# A minibinder for a Streptomyces sigma factor

Our target is an ECF subfamily RNA polymerase sigma factor from Streptomyces.

Target sequence: MRRRLERGEAAALAELYDRFASLAYGIAQRVLSDEDATARVTREVFGRIWATPDSFDPEQGPMRSWIADEAHRLAVARLRRREGTGAGSAERIRTASTLARADYIVTAMPAPLREALELARGGRTDYREVARELGISDAEARRRLRLGLQLLSSAATYPDGGADDVRREHRG

Starting binder: SEFLDFFSILKNPTALLVFLEAFQRLVDYVRAAEAKGLSPEAMKELRRNAEELTKELEKEAEAKVPPERARQMVSLLRQAVEVLV

Computed backbone of the complex, before any changes:
Amino acid sequence: MRRRLERGEAAALAELYDRFASLAYGIAQRVLSDEDATARVTREVFGRIWATPDSFDPEQGPMRSWIADEAHRLAVARLRRREGTGAGSAERIRTASTLARADYIVTAMPAPLREALELARGGRTDYREVARELGISDAEARRRLRLGLQLLSSAATYPDGGADDVRREHRG
Amino acid sequence: SEFLDFFSILKNPTALLVFLEAFQRLVDYVRAAEAKGLSPEAMKELRRNAEELTKELEKEAEAKVPPERARQMVSLLRQAVEVLV
């Protein structure tokens, strides 16, 4: 994909847009709500891919994750400009950013982890009951719940100015 | 379906924000216990703090969302204590 973009192949960008525009739009919409601003961020994501294809690296993560991170970053930057530096603006930006990240994390979460969390939310307090419902071992149910909860908790973690560090943690 | 409605928590921004803030505090308590080697004393402190956090979540959620949603959020937080440790 990146090599085709580097050669200026417009069909490569069109393929990415067809696959991922709704993802970028959904993330930006959760931050901004405003339809015009959301559409602008969506176009900006793919404009950056087109203008600087080397800005994403397949070795740093899947294309889907990069597009989601970029949509989120651009949407938050636009929200920050709209909010300015007035009282309470930082908190409103943090809230909108956290909610948008949580939505993405749940949507992108591996189905087995999401399924375990959904059963636990349904009032089951014992992971052994989750294990029986899913037809898996108690140990596996516990691991799925632990991983799903750890992923979800990352939505409330604010980057200190560089979102790149989150993507590097799994290499470590 | 309504039984697979994890997305309905996500579609309610107030409920999701309230839950995520409580859950981040729980993760912080777990990290503090891990830093103390998960000693019996650290684990007792973690359980005490998690119980208080659950009560705080229940109170805040009941003020902002329907009672069934608040129970779902509390149930998820209680299970988090059992599986994070």

Every structure and binding effect here is computed rather than measured.

## Helix 2 and the ends of the binder

Trial 1 mutates the binder from L to S at position 17, F to H at 19, L to F at 20 and V to R at 85. As a result, predicted affinity is lost, and we keep the starting design. The first three mutations sit in helix 2, the other at the C-terminus. Neither design can be placed reliably on the target, so contacts offer no explanation.

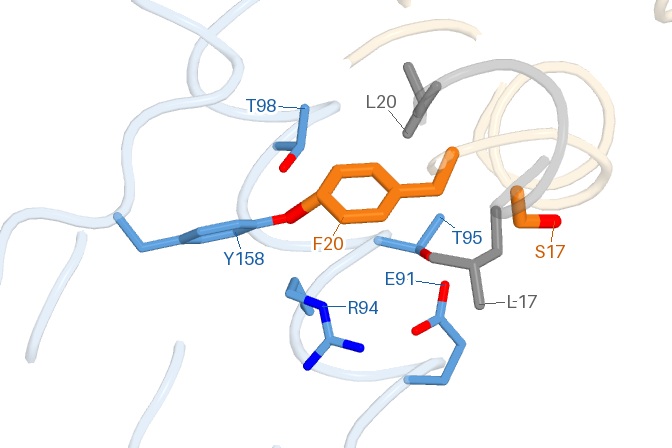
L to F at 20 and L to S at 17 near target R94, T95 and T98, with the old binder laid onto the new pose, old side chains gray, new ones orange and target residues blue. These views use one predicted model apiece and draw its polar contacts as dashes; the text counts only contacts that most of the models share.

In trial 2, when we introduce L to V at position 17 and Q to S at 79, modelled binding improves, and this becomes the best design so far. The binder now has a defined position. Its V17 rests against target T95 and T98, whose methyl groups plausibly suit a nonpolar neighbor, while S79, in helix 4, just grazes target G123 and T125. We cannot credit either mutation alone.

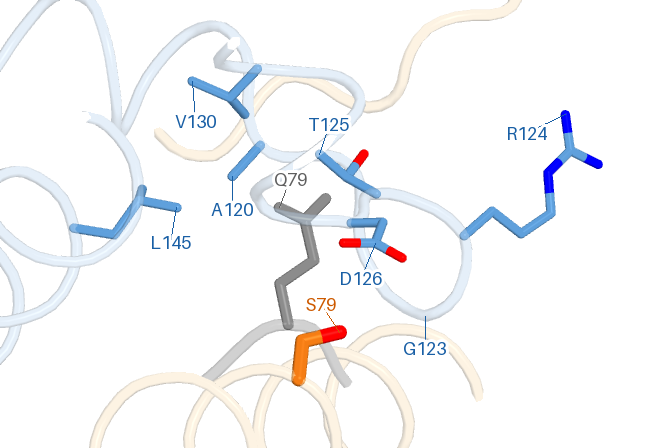
Q to S at 79, beside target G123, T125 and D126.

Trial 3 adds L to E at position 4, L to H at 10, R to K at 25 and V to N at 85, which should make binding weaker. We drop them. Of the old residues, only V85 has a steady contact, a hydrogen bond from its backbone to target R142. The variant's placement is uncertain, and the cause stays open.

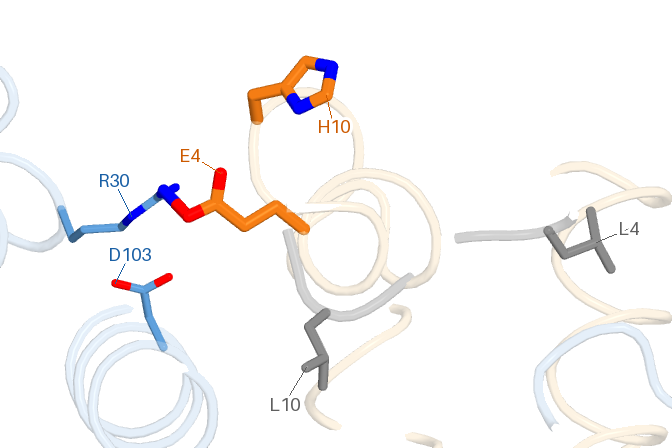
L to E at 4 and L to H at 10 with target R30 and D103, the old binder laid onto the new pose.

With trial 4, L to S at position 16 and V to L at 27, predicted affinity is lost, so neither is kept. In helix 2, L16 lies against target L99 and V27 brushes target S153; once they are mutated, no dependable binding arrangement emerges. Serine may be too polar beside L99, or leucine too bulky beside S153, but both are guesses.

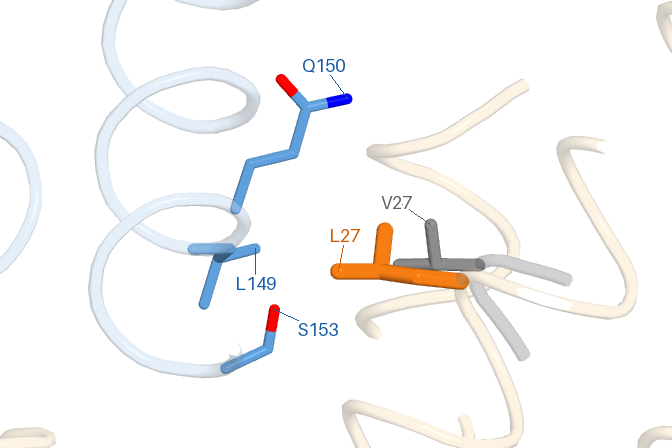
V to L at 27, near target L149, Q150 and S153.

When trial 5 brings in D to T at position 5 and F to L at 23, computed binding improves greatly, and we carry both forward. Binder F23 lies on target L149 and S153. L23 keeps those partners and adds L152, while binder L84 now reaches target L149. Perhaps a branched side chain fits among these leucines better than a flat ring. But T5, in the N-terminal loop, also sheds a charge and begins to graze target R121, so either mutation could be responsible.

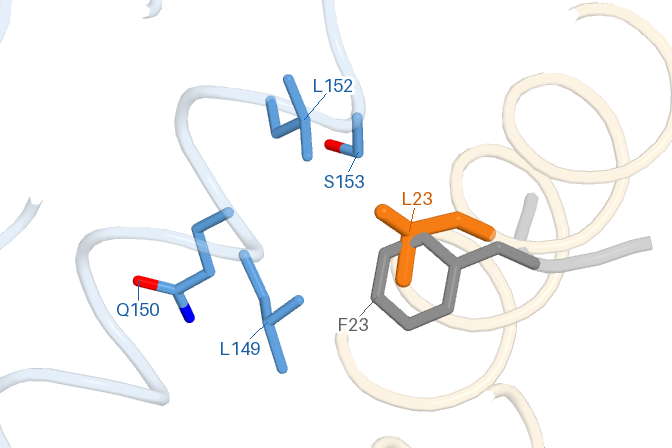
F to L at 23, against target L149, L152 and S153.

## The binder's N-terminal segment and helix 4

In trial 6, adding F to L at position 7 and S to Q at 79 should leave binding about the same, and the best design so far stands. In helix 1, F7 touches target L152, whereas L7 finds no steady partner. The longer Q79 skims more of the target loop, including A120, T125 and D126, without settling on it.

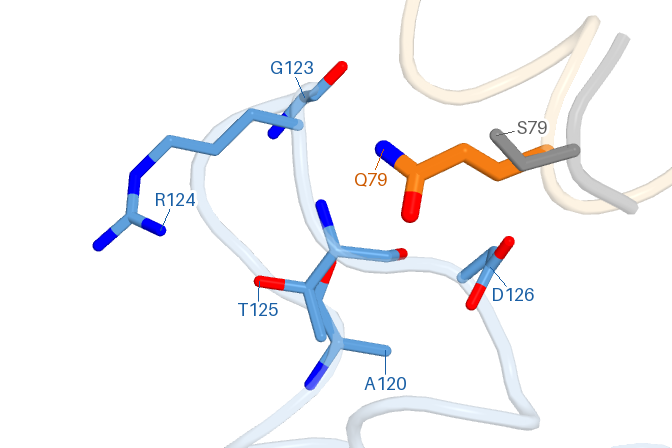
S to Q at 79, near target A120, G123, T125 and D126.

Trial 7 pairs F to P at position 3 with F to L at 7, and predicted affinity is neither gained nor lost. We keep neither, but notice that the binder shifts. F3 had covered target V106 and L152; P3 moves to R121, and L7 settles against V106, R114, L117 and E118. Binder T5 gains target E118 and A120, and binder F6 forms a hydrogen bond with A120, backbone to backbone. Meanwhile, binder V17 loses target L99. The gains and losses may simply cancel.

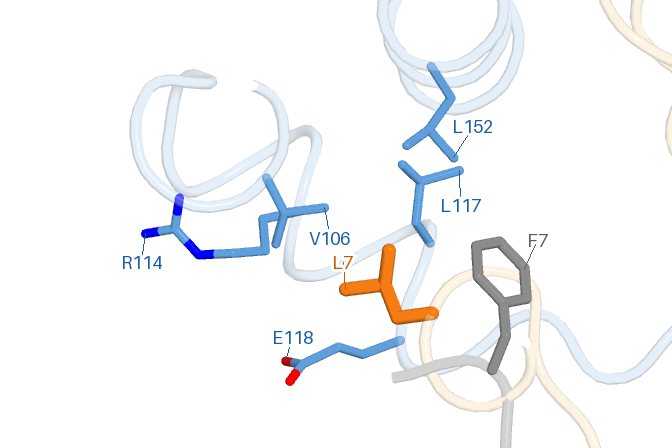
F to L at 7, among target V106, R114, L117, E118 and L152.

When trial 8 introduces F to G at position 3, F to L at 7, L to A at 16 and S to Q at 79, modelled binding improves. All four enter the best design so far. Again the binder shifts, and L7 leaves target L152 for V106, R114, L117 and E118. Binder T5 gains target E118 and A120, and the backbone of F6 bonds to that of target L117. Binder Q79 now lies on target D126 and hydrogen-bonds to the T125 backbone.

G3 and A16 only graze target R121 and L99, respectively, yet they are all that separates this design from trial 6. Removing bulk at one or both positions may let the other residues seat better.

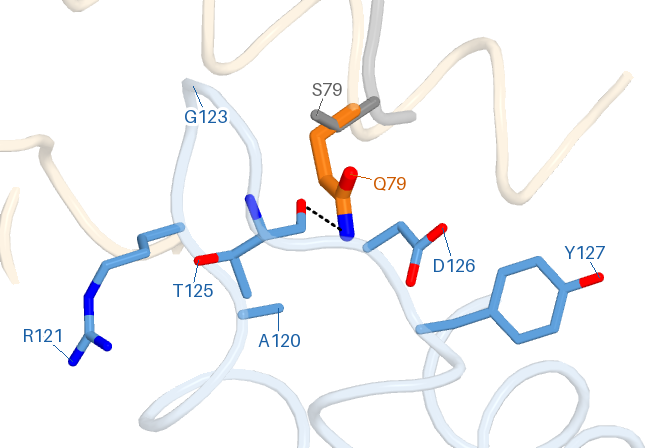
S to Q at 79, alongside target T125, D126 and Y127.

Trial 9 adds L to P at position 23, V to E at 30, Q to R at 79 and A to L at 80, which should make binding far weaker. We discard them. They replace the L23 that meets target L149, L152 and S153, the Q79 that bonds to target T125, and light contacts from V30 to target R146 and from A80 to L149. The new complex cannot be modelled reliably. Proline is a natural suspect, since it interrupts a helix's backbone hydrogen bonds, but it is not tested alone.

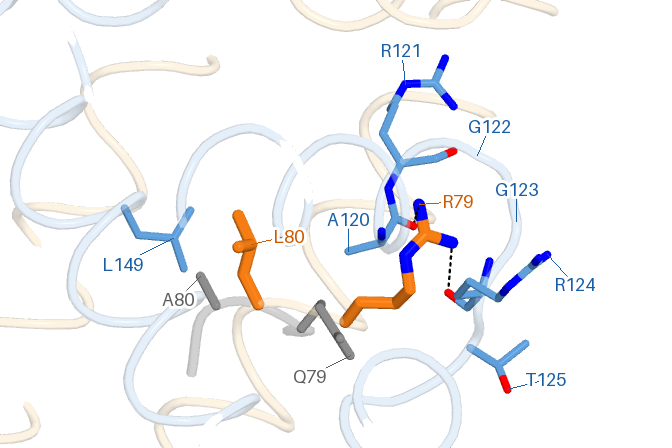
Q to R at 79 and A to L at 80, near target A120 to T125 and L149.

## Around target R94 and T95

Trial 10 makes G to E at position 3, L to V at 10, E to R at 21 and V to N at 27. Expected affinity neither rises nor falls, so we leave them out. Binder E21 has a salt bridge with target R94 and a hydrogen bond to Y158. R21 pairs with target E91 instead, but sits near the positive charge of R94. Binder N27 trades its contact with target Q150 for a hydrogen bond to S153, E3 leans on target R121, and V10 remains marginal. With other contacts coming and going, this looks like an even exchange.

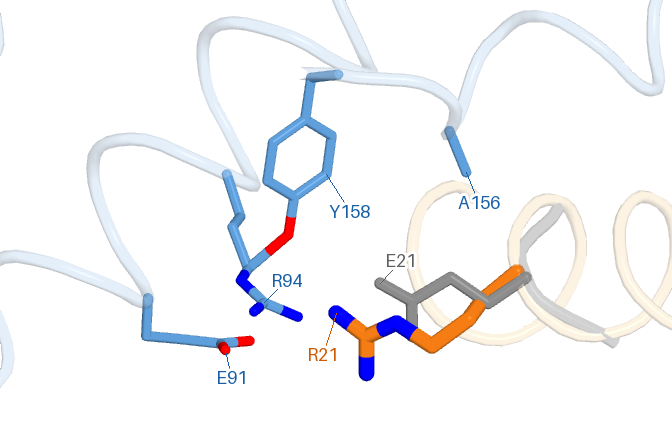
E to R at 21, with target E91, R94 and Y158.

When we introduce V to E at position 17 and L to Q at 76 in trial 11, predicted binding declines, and both are rejected. Yet E17 forms a salt bridge with target R94 and a hydrogen bond to T95. Q76, in helix 4, bonds to the backbone of target A120 and G122, and binder K64 pairs with target E91. What disappears is V17's packing on target T98 and L99. Polar groups must shed water to enter an interface, and these new bonds may not repay that cost.

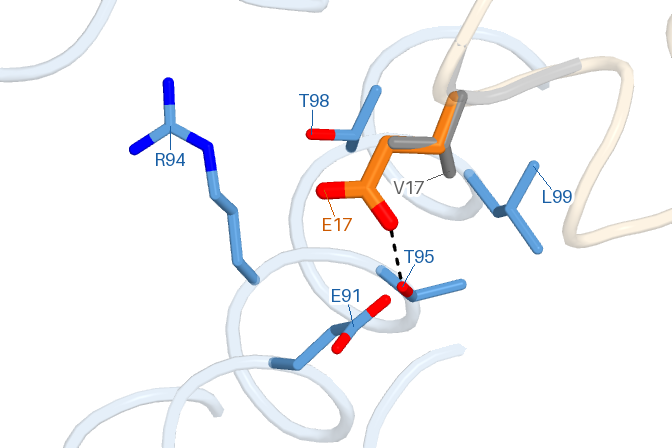
V to E at 17, facing target R94, T95, T98 and L99.

In trial 12, adding T to E at position 5, F to M at 6, V to K at 17 and L to I at 20 should weaken binding, so none is kept. K17 gives up target T98 and L99 and bridges to E91, close to the like-charged R94. E5 only skims target E118 and A120, M6 loses its packing and backbone bond with target L117, and I20 keeps its partners while adding target A155. Poorer packing at 17 or in the N-terminal loop could explain the decline.

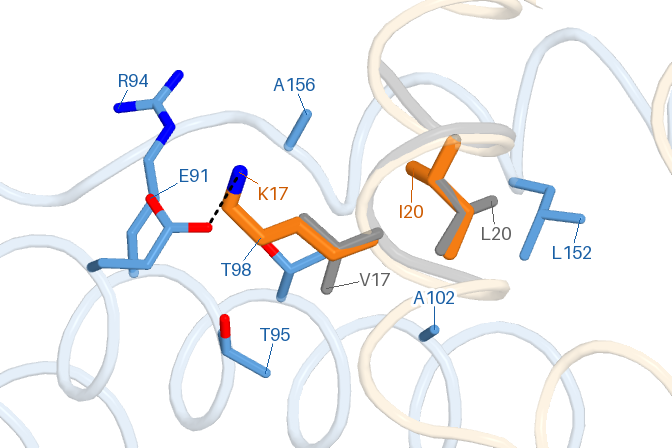
L to I at 20 and V to K at 17, near target E91, R94, T98 and L152.

## The target's loops and the helix from R142 to A156

As a result of trial 13, F to R at position 6 and Q to L at 24, computed affinity is essentially unchanged, and neither is adopted. F6 nestles against target L117, A120 and L149, with backbone bonds to the first two. R6 abandons these for target R114, despite their shared charge. Binder T5 also loses contacts, but G3 and L4 find new ones around target D103, and L24 extends to target T157. The loop's rearrangement may compensate.

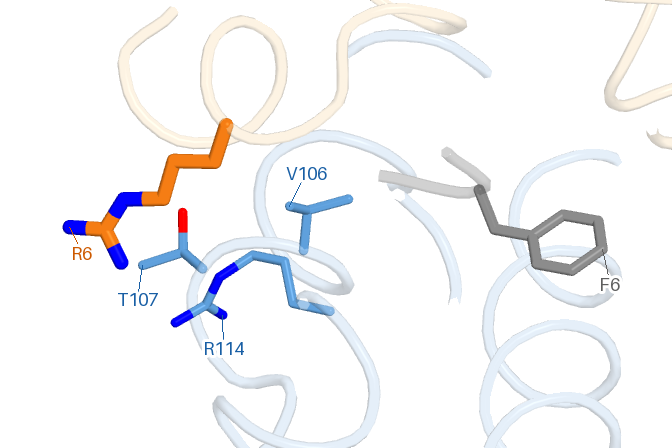
F to R at 6 near target V106, T107 and R114, the old binder laid onto the new pose.

When trial 14 introduces G to E at position 3 and Q to R at 24, modelled binding holds steady, and we pass over both. E3 rests on target R121, and R24 covers target S153 and A156 just as glutamine does. Position 24 appears to accept quite different side chains.

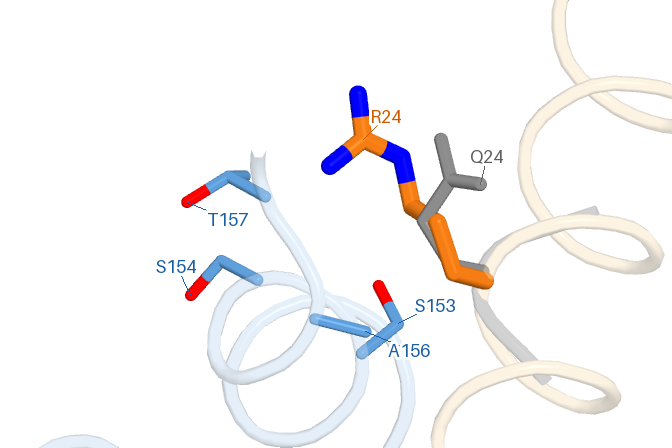
Q to R at 24, beside target S153 and A156.

Trial 15 adds V to L at position 17 and V to Q at 83, which should make little difference to binding. The best design so far stays. L17 keeps target T95 and T98 and trades L99 for R94. In helix 4, Q83 keeps target Y127 and L145, loses packing on R146 and L149, and moves its backbone hydrogen bond from R142 to R146. Leucine, our starting residue at 17, is tolerated here, so we should not read trial 2 as a demand for valine.

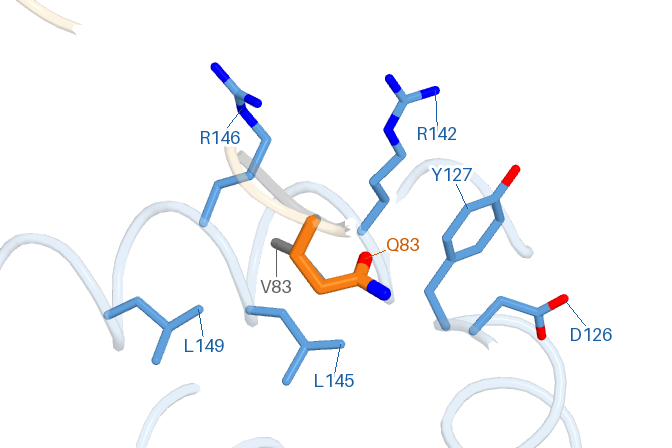
V to Q at 83, among target Y127, R142, L145, R146 and L149.

With T to N at position 5 and Q to F at 79, trial 16 neither gains nor loses predicted affinity, and is not carried forward. F79 cannot make glutamine's hydrogen bond, but its ring spreads across the target loop and reaches Y127 and L145. N5 bonds to the backbone of target E118, while binder F6 loses its bond to target A120 and binder L76 leaves target R121. Broader packing may offset what is lost.

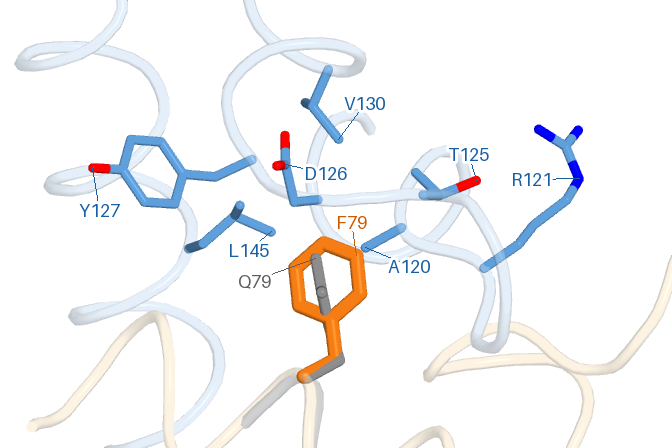
Q to F at 79, against target A120, T125, D126, Y127 and L145.

When trial 17 introduces L to P at position 4, T to S at 5, Q to R at 24 and E to K at 52, computed binding holds steady, and we keep none. P4 lacks L4's backbone bond with target G122, and binder L84 loses its bond to target R146. In possible compensation, S5 and R24 bond to the backbones of target E118 and A156, respectively. Position 52, in helix 3, has no lasting contact either way.

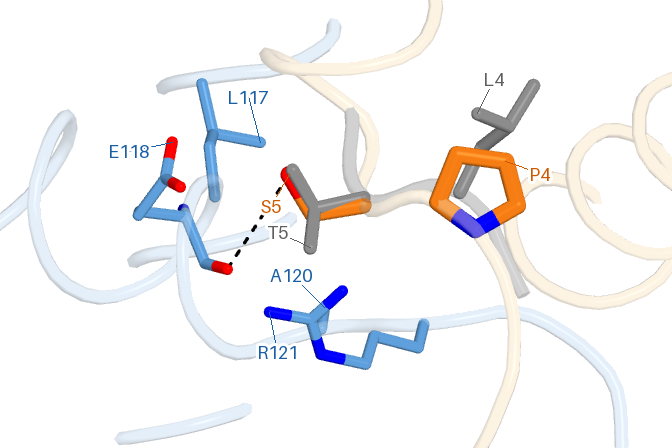
T to S at 5 and L to P at 4, near target E118, A120 and R121.

## The whole interface

The best design overall comes from trial 8, and it is predicted to bind far better than the start. It carries G3, T5, L7, A16, V17 and L23, with position 79 back at its original glutamine.

Final binder: SEGLTFLSILKNPTAAVVFLEALQRLVDYVRAAEAKGLSPEAMKELRRNAEELTKELEKEAEAKVPPERARQMVSLLRQAVEVLV

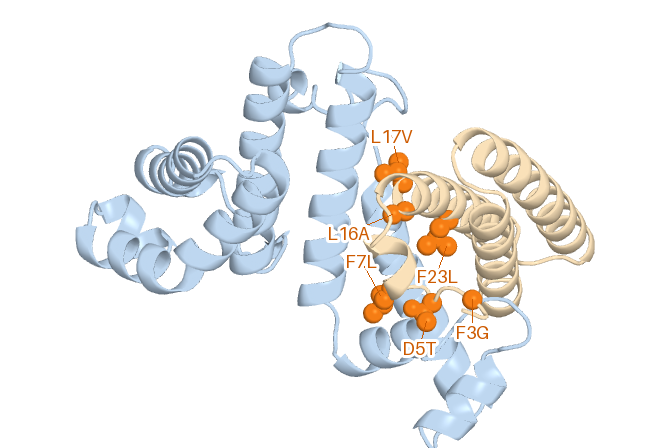
The final complex, with the target pale blue, the binder pale orange and side chains that differ from the start as orange spheres.

So what does this target want? Our mutations come in groups, so each preference is an inference. Along binder helix 2, the predictions favor aliphatic side chains: valine or leucine at 17 against target T95 and T98, leucine at 20 against T98 and L152, and leucine at 23 against L149, L152 and S153. Binder E21 and E34 flank this stripe with salt bridges to target R94 and R146.

Near the binder's N-terminus, the favored design puts T5 and F6 along target L117 to R121, supported by backbone hydrogen bonds, and L7 against target V106 and L117. It combines these with small residues at 3 and 16. In helix 4, Q79 bonds to the target loop, while V83 and L84 cover the surface around target R146 and L149. Binder positions 6, 21, 24, 79 and 83 all tolerate quite different chemistry in the combinations tried.

The predictions disfavor combinations that put serine or a charge at 17, serine at 16, or proline at 23. Above all, they favor keeping the nonpolar face of helix 2 intact over trading it for extra salt bridges and hydrogen bonds.